Interviewer: How does a small helical protein hold on to a surface where greasy side chains lie among acids and exposed backbone? That is the problem posed by this site on a (deoxy)nucleoside triphosphate pyrophosphohydrolase from Arcanobacterium.

The target sequence is: MAGVESENDVSEKIIRVSGGIFYQAGKILAAQRASGRDLAEYWEFPGGKIEAGESGREALYRELKEELQVEAEIGEFFARSTYRYSFGTVILDTYFCAWRSGDWKLHVHKELRWLAISELLTLQWAPADVPIIEKLLQEDFSAGIY

The starting binder, 77 residues long, is: QHKRDLVELIKDPEFRRRLSEALKNLQRVRRLRRAGGNSGDYVKEVLRIIRMIEKRYSDMDDRMREFLERIKRKVRQ

In silico complex, binder last:
């Protein structure tokens, strides 16, 4: 039993993540993950892990400063997804964000791209982000506001 | 019988291209109607693409099928 269960221990790791949805001028910001990492070159909402003692909003604010050199207003919670990867289960919370200052420097991401809602599925999104994309698309159709 | 969800379907670049093309044409329909223009060619193109997706990806799950039906209903309005 012992040797057989080591992979299950890794797969049961819980990783709590915050992601930011910048929506401006009819477009949403997508960020491409760098090469040589888990899910390399997949697209995601920018953000990162929630550390001990942080709220999801606090983590997102910190991660946007660290990764993109941006100060953002963290707005309304949008949606949560849960996805089991081989390296752990990701629980992703997403929030709408408004840019306040900063110049969008790429400290960790390979590329940033601003996409209309209709263009989001041209990208291969990380599995945890896909349910968020699906909800954005469904709300666009229902409301007609995008 | 296994059905593919959107996570699995978007691994296929052709699926992404076809669905994105349909969504772009849907946006053209919506904008032309708001402006009083003729959207008929784009309506036909959306329906053509959606039928092709339904045929090629017949193993899609119910959520994806419902999404495609919503697109079809939207262009027929």
């Amino acid at each position: 039993m012992a040797g057989v269960e080591s992979e299950n221990d890794v797969s049961e790791k819980i990783i709590r993540v915050s992601g930011g949805i910048f929506y401006q001028a009819g477009k949403i910001l997508a960020a491409q993950r760098a090469s040589g990492r888990d899910l390399a070159e997949y697209w995601e909402f920018p953000g990162g892990k929630i550390e001990a003692g942080e709220s999801g909003r606090e983590a997102l604010y910190r991660e946007l400063k660290e990764e993109l050199q941006v100060e953002a207003e963290i707005g309304e919670f949008f949606a949560r997804s849960t996805y089991r990867y081989s390296f752990g289960t990701v629980i992703l919370d997403t929030y709408f964000c408004a840019w306040r200052s900063g110049d969008w420097k790429l400290h960790v991401h390979k590329e940033l791209r601003w996409l209309a809602i209709s263009e989001l599925l041209t990208l291969q999104w990380a599995p945890a982000d896909v349910p968020i994309i699906e909800k954005l698309l469904q709300e666009d159709f229902s409301a007609g506001i995008y | 019988q296994h059905k593919r969800d959107l996570v699995e379907l978007i691994k296929d670049p052709e699926f992404r291209r076809r669905l994105s093309e349909a969504l772009k044409n849907l946006q053209r329909v919506r904008r032309l109607r708001r402006a009083g223009g003729n959207s008929g060619d784009y309506v036909k193109e959306v329906l053509r693409i959606i039928r092709m997706i339904e045929k090629r990806y017949s193993d899609m799950d119910d959520r994806m099928r419902e999404f495609l039906e919503r697109i079809k209903r939207k262009v027929r309005q």

Designer: The target offers nonpolar residues such as Leu121, Val130, Leu137 and Phe141, along with the acids Glu134 and Asp140. The binder meets them with its first, second and fourth helices. Every structure and change in binding discussed here is computed, with none measured.

Interviewer: Take F67G in the binder: good idea or bad idea for binding?

Designer: Bad idea; predicted binding drops. Phe67, on the fourth helix, rests against the target's Leu137 and Phe141, whereas glycine only grazes Tyr146. The binder also loses Ile71's contact with Phe141 and Arg30's salt bridge to Asp140. Removing the ring probably leaves a hollow and loosens the helix.

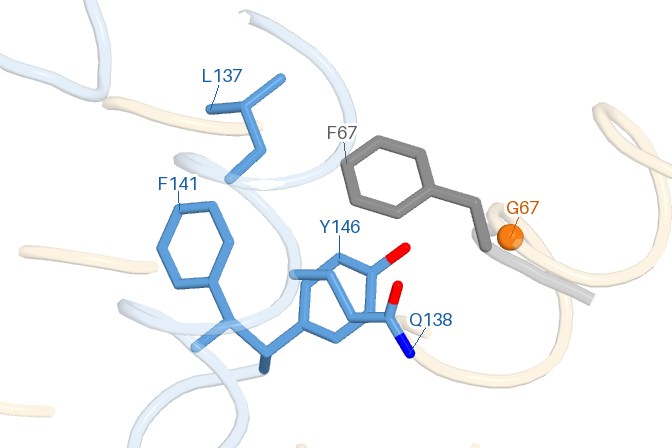
F67G near target Leu137, Gln138, Phe141 and Tyr146, with the old side chain gray, the new one orange and target residues blue. These views use one predicted model apiece and draw its polar contacts as dashes; the description keeps to bonds found in a majority of the models.

Interviewer: Is Y57F deleterious to binding of the target?

Designer: Yes, severely, according to the prediction. The binder's Tyr57 sits in a loop with no consistent target contact, yet with phenylalanine there, no reliable bound arrangement emerges. The contacts don't explain this; perhaps the hydroxyl supports the binder's own fold.

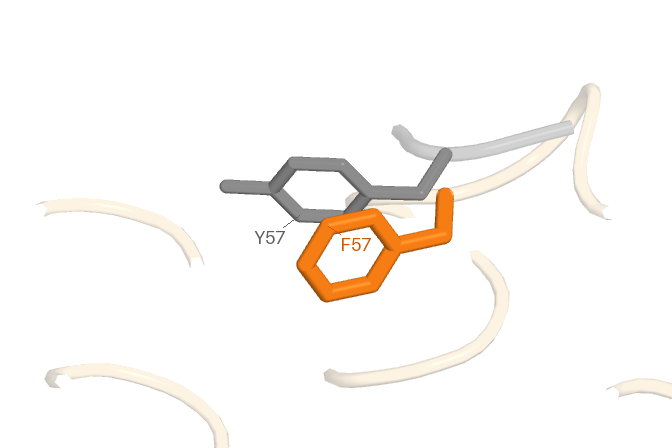
Y57F overlaid on the earlier design's pose, with no target residue near enough to draw.

Interviewer: Would I10R make the binder better?

Designer: Probably not; it looks far worse in the model. Ile10, on the first helix, lies against the target's Trp125, and the arginine mutant has no dependable placement. A long, charged side chain likely fits poorly in these largely nonpolar surroundings.

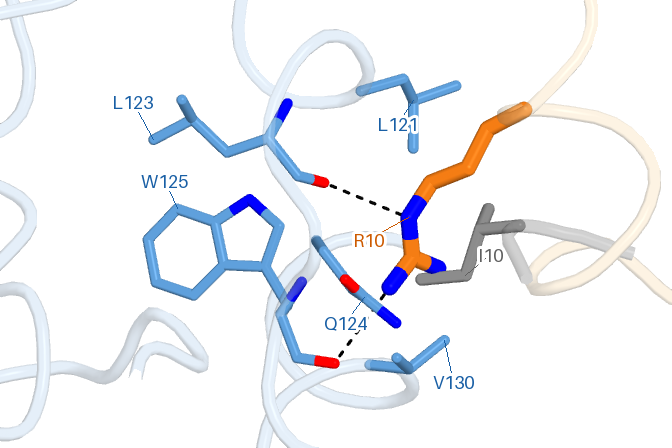
I10R with target Leu121, Leu123, Gln124, Trp125 and Val130.

Interviewer: Does S20N+R70Y confer improved recognition of the target?

Designer: No, predicted recognition worsens sharply. Ser20, on the second helix, hydrogen-bonds to the backbone of the target's Thr122, while asparagine merely leans on that residue. On the fourth helix, Tyr70 keeps Arg70's contact with target Phe141 but trades a bond to Gln138's backbone for one to Ser142. The binder's Ile71 also leaves Phe141. Losing two backbone bonds may be the cost, though neither change can be blamed alone.

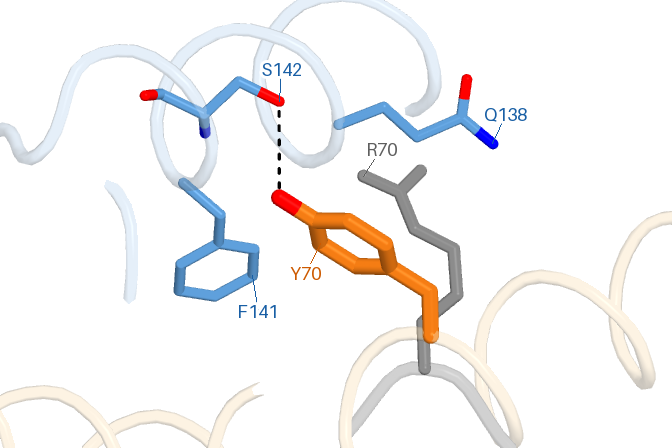
R70Y with target Gln138, Phe141 and Ser142.

Interviewer: True or false: V7P strengthens binding to the target.

Designer: False; computed binding gets weaker. Val7, on the first helix, touches the target's Pro127 and Val130. Proline keeps both and adds Tyr83, so lost contacts aren't the explanation. It lacks the amide hydrogen that a helix needs, and may distort this one.

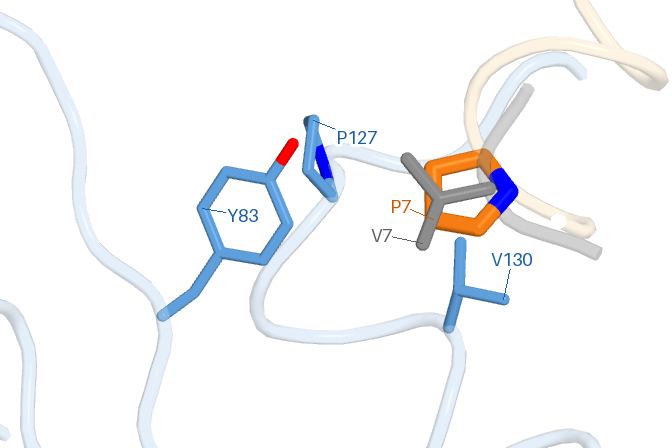
V7P with target Tyr83, Pro127 and Val130.

Interviewer: And R63K: good idea or bad idea?

Designer: Neither, really. Predicted binding holds steady. Arg63, on the fourth helix, forms a salt bridge with the target's Glu134, while lysine only lies against it. Meanwhile the binder's Gln27 gains a hydrogen bond to target Ser118. Keeping a positive charge nearby may suffice. The starting design remains the running best.

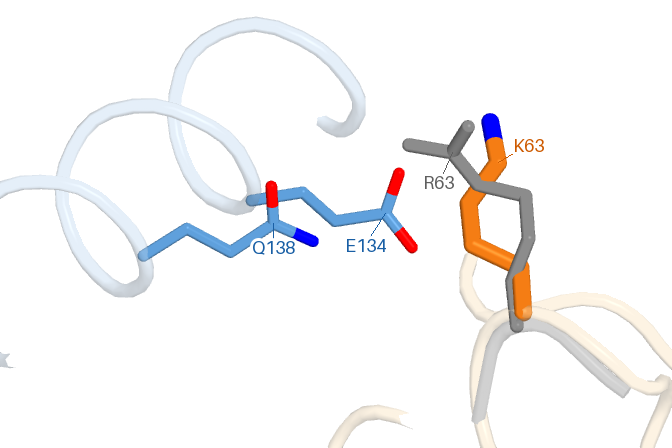
R63K with target Glu134 and Gln138.

Interviewer: Is V7L+I71L deleterious to binding?

Designer: No, it is predicted to be neutral. Leu7 keeps valine's contacts with target Pro127 and Val130 and reaches Tyr83, while Leu71, on the fourth helix, stays on Phe141. The binder's Gln27 and Arg30 also meet Phe141, its Ile10 shifts from Trp125 to Val130, and its Arg16 leaves Gln124. These similar greasy side chains seem to rearrange the fit without improving it, and neither is kept.

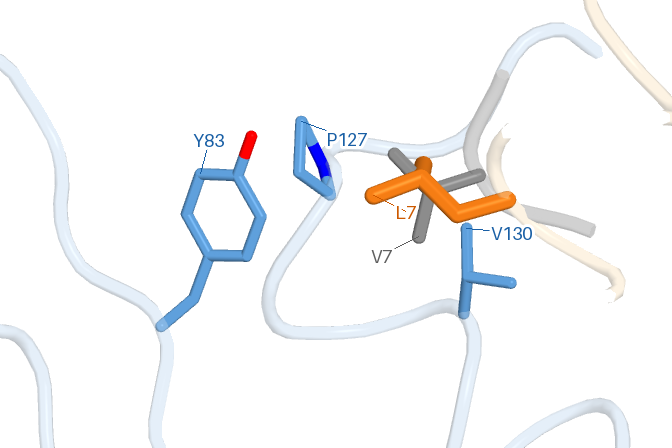
V7L with target Tyr83, Pro127 and Val130.

Interviewer: Would K24F make the binder better?

Designer: Probably not; the prediction looks worse. Lys24, on the second helix, just brushes the target's Ser118 and Glu119, and phenylalanine brushes only Ser118. The ring finds nothing greasy to cover, so it presumably sits exposed at a polar rim.

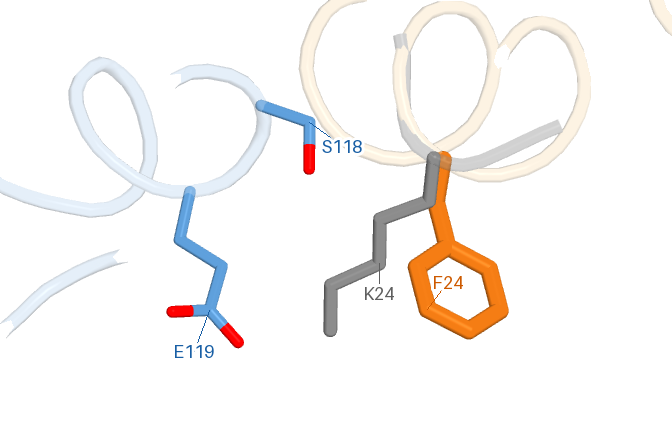
K24F with target Ser118 and Glu119.

Interviewer: Does R16W improve recognition of the target?

Designer: No, modelled recognition falls steeply. Arg16, on the second helix, lies along the target's Leu121, Thr122, Leu123 and Gln124. With tryptophan, the binder finds no convincing position. A flexible chain can follow that stretch in a way that a broad, rigid ring probably cannot.

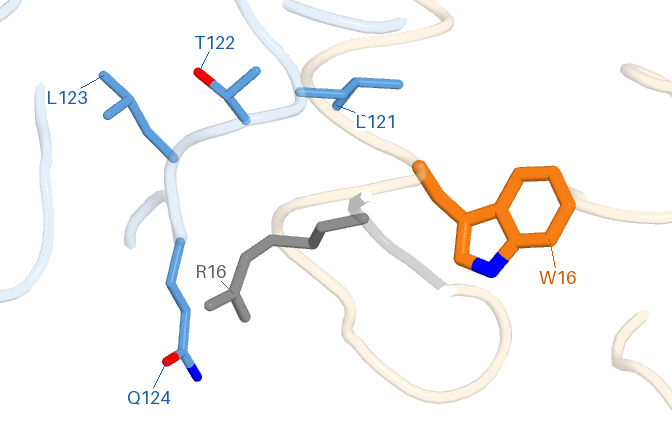
R16W overlaid on the earlier design's pose, with target Leu121, Thr122, Leu123 and Gln124.

Interviewer: True or false: K74R strengthens binding.

Designer: False; predicted binding is essentially unchanged. At this fourth-helix position, lysine and arginine both hydrogen-bond to the backbone of the target's Phe141. One long, positive donor apparently does the other's job, and the running best stays as it is.

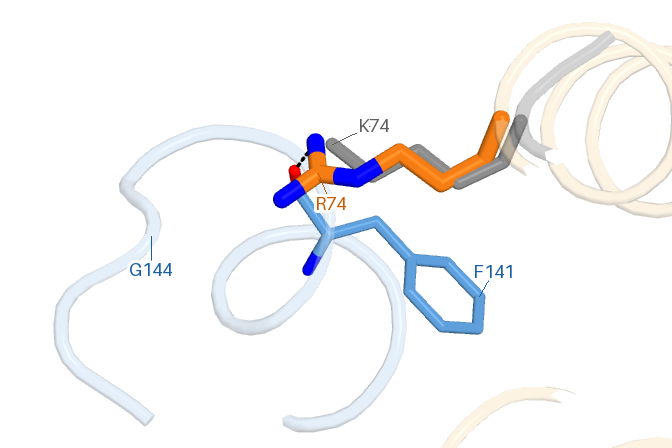
K74R with target Phe141 and Gly144.

Interviewer: What about V7P+R16Q: good idea or bad?

Designer: Bad idea; predicted binding drops a long way. No trustworthy complex emerges to replace Val7's contacts with target Pro127 and Val130, or Arg16's with Leu121 through Gln124. V7P alone does less harm, which suggests that the shorter, uncharged glutamine adds to the damage, at least in this pairing.

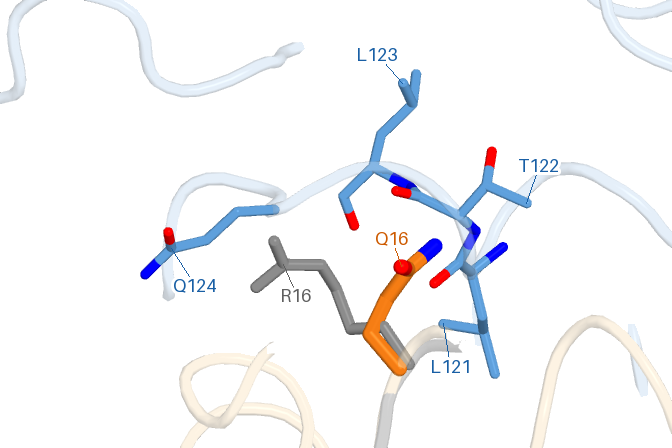
R16Q overlaid on the earlier design's pose, with target Leu121, Thr122, Leu123 and Gln124.

Interviewer: Is L6M+R31F deleterious to binding?

Designer: Yes, it is predicted to be highly deleterious. Met6, on the first helix, touches target Val130 and Glu134 just as leucine does. Position 31, on the second helix, has no lasting target contact with either side chain. The binder's Gln27 gains a bond to Ser118, and its Ile10 loses Trp125. Such modest shifts don't account for the drop or show which change causes it.

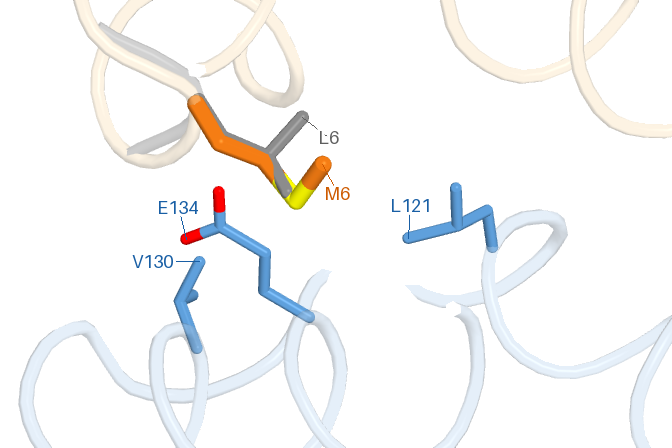
L6M with target Leu121, Val130 and Glu134.

Interviewer: Would L19M+L26Y make the binder better?

Designer: Probably not; it looks much worse in the model. Both leucines are on the second helix, Leu19 against the target's Leu121 and Leu26 against Phe141. The mutant cannot be placed with confidence. A floppier methionine or a bulkier, more polar tyrosine could spoil the fit, but their effects can't be separated.

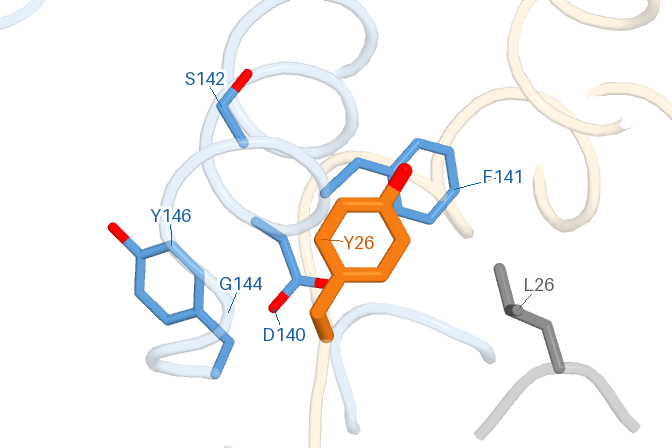
L26Y overlaid on the earlier design's pose, with target Asp140, Phe141, Ser142, Gly144 and Tyr146.

Interviewer: Does L6Y confer improved recognition?

Designer: No, predicted recognition is far poorer. Tyrosine keeps Leu6's contact with target Val130 but exchanges Glu134 for Leu121. The binder's Ile10 loses Trp125, its Arg16 loses Gln124, and its Ser20 moves its backbone bond from Thr122 to Ser118. The larger ring seems to push the neighboring contacts out of register.

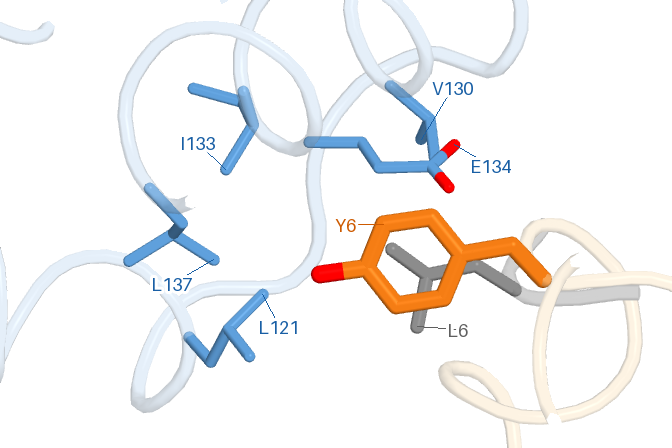
L6Y with target Leu121, Val130, Ile133, Glu134 and Leu137.

Interviewer: True or false: Q27D+K74R strengthens binding.

Designer: True, predicted binding improves, and this mutant becomes the running best. Gln27, on the second helix, only skims target Ser118 and Asp140. Aspartate hydrogen-bonds to Ser118, despite sitting near Asp140's like charge. Arg74 keeps the bond to Phe141's backbone and now also rests on Phe141 and Tyr146. Elsewhere in the binder, Arg70 bonds to Gln138, Arg63 settles closer against Glu134, and Ile10 moves from Trp125 to Val130.

K74R alone is neutral, so the gain probably needs Asp27, by itself or in partnership. Glutamine reaches Ser118 in earlier mutants that bring no improvement, so a charged acceptor may suit that hydroxyl better.

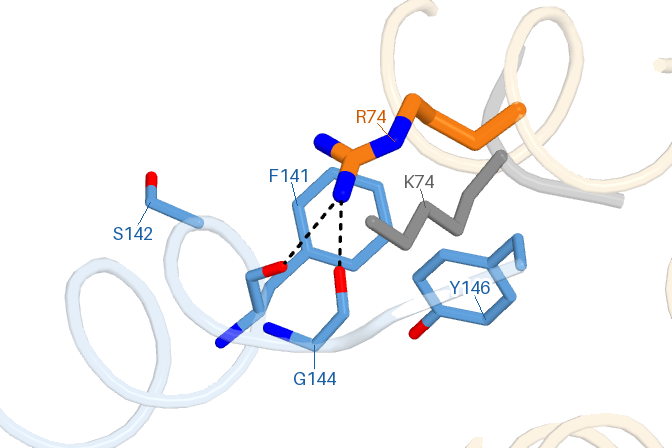
K74R with target Phe141, Ser142, Gly144 and Tyr146.

Interviewer: On that running best, is I10V a good idea or a bad one?

Designer: Good idea; predicted affinity rises, and the change is carried forward. Valine keeps isoleucine's contact with target Val130. The binder's Val7 now reaches Pro131 and its Leu23 reaches Leu137, though its loop residue Asp61 comes near the like-charged Glu134. Trimming one carbon may let the helices sit closer while keeping the spot nonpolar, which arginine fails to do.

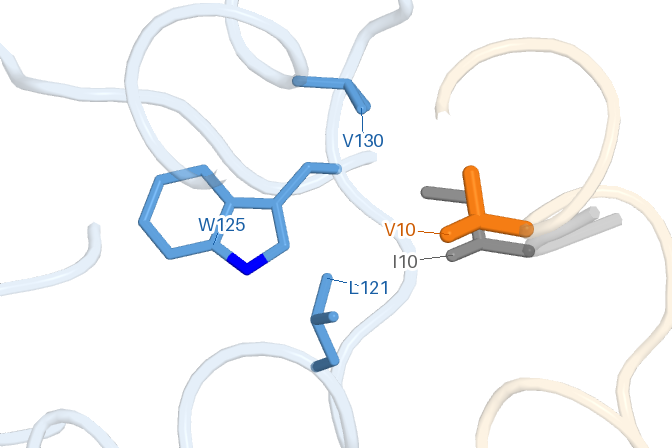
I10V with target Leu121, Trp125 and Val130.

Interviewer: Is R70L deleterious to binding?

Designer: Yes, strongly so in the prediction. Arg70 both hydrogen-bonds to the target's Gln138 and lies on Phe141, and the leucine mutant has no credible bound arrangement. Leucine offers grease but lacks the reach and the polar tip. The earlier mutant containing Tyr70 also loses its Gln138 bond, which fits that reading.

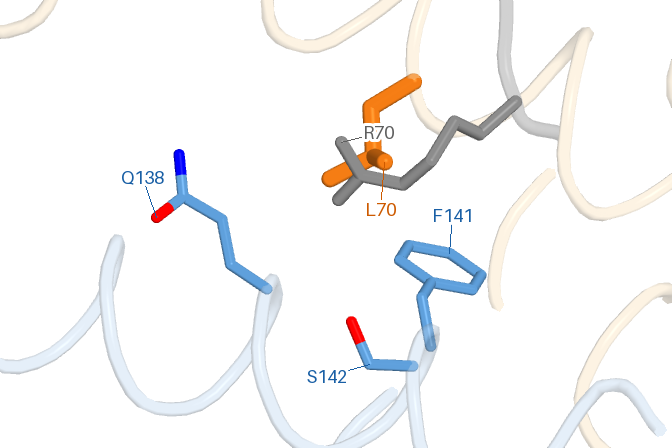
R70L with target Gln138, Phe141 and Ser142.

Interviewer: Would K24D make the binder better?

Designer: Probably not; predicted binding looks unchanged, so it isn't kept. Lysine grazes target Ser118, Glu119 and Thr122, and aspartate only Ser118. The binder's Val10 gains Leu121 while its Arg70 loses the Gln138 bond, so that bond isn't indispensable. Since reversing the charge at position 24 is tolerated, phenylalanine's trouble there is more likely its greasy bulk than the missing positive charge.

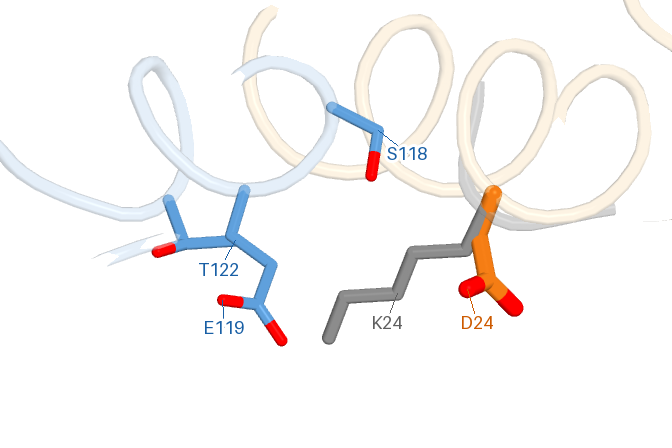
K24D with target Ser118, Glu119 and Thr122.

Interviewer: Which design comes out best overall?

Designer: The one carrying I10V+Q27D+K74R. It is predicted to bind far better than the starting design, with a confidently modelled interface.

Its sequence is: QHKRDLVELVKDPEFRRRLSEALKNLDRVRRLRRAGGNSGDYVKEVLRIIRMIEKRYSDMDDRMREFLERIKRRVRQ

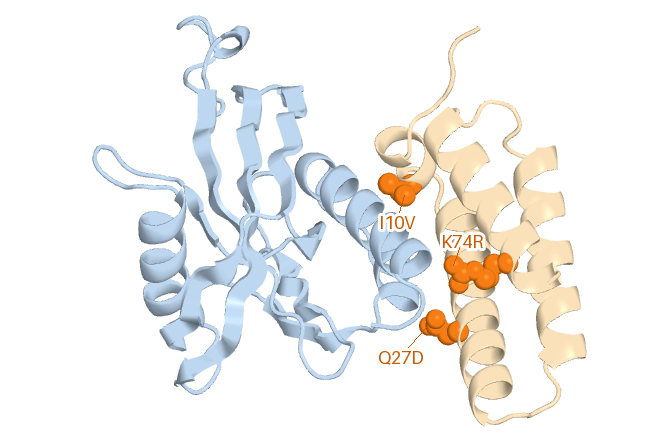
The whole final complex, with the target pale blue, the binder pale orange and the side chains that differ from the start as orange spheres.

Interviewer: So what does this target want from a binder?

Designer: The predictions favor compact nonpolar side chains on the first helix, with Leu6, Val7 and Val10 gathered around the target's Val130. On the second helix, Leu19, Leu23 and Leu26 cover target Leu121, Leu137 and Phe141. The fourth adds Phe67's ring and an aliphatic residue at position 71, both against Phe141.

Around that core, they favor long, flexible arginines at binder positions 16 and 70, and positive residues at 63 and 74, facing the target's Glu134 and Phe141. Short polar side chains complete the rim, with the binder's Ser20 bonding to Thr122's backbone and Asp27 to Ser118, while Arg30 pairs with Asp140. Position 24 accepts either charge.

The changes to avoid are bulky rings at binder positions 6, 16 and 24, proline at 7, arginine at 10, glycine at 67 and leucine at 70. The predictions also favor keeping Tyr57 and its hydroxyl, even though it makes no steady contact with the target.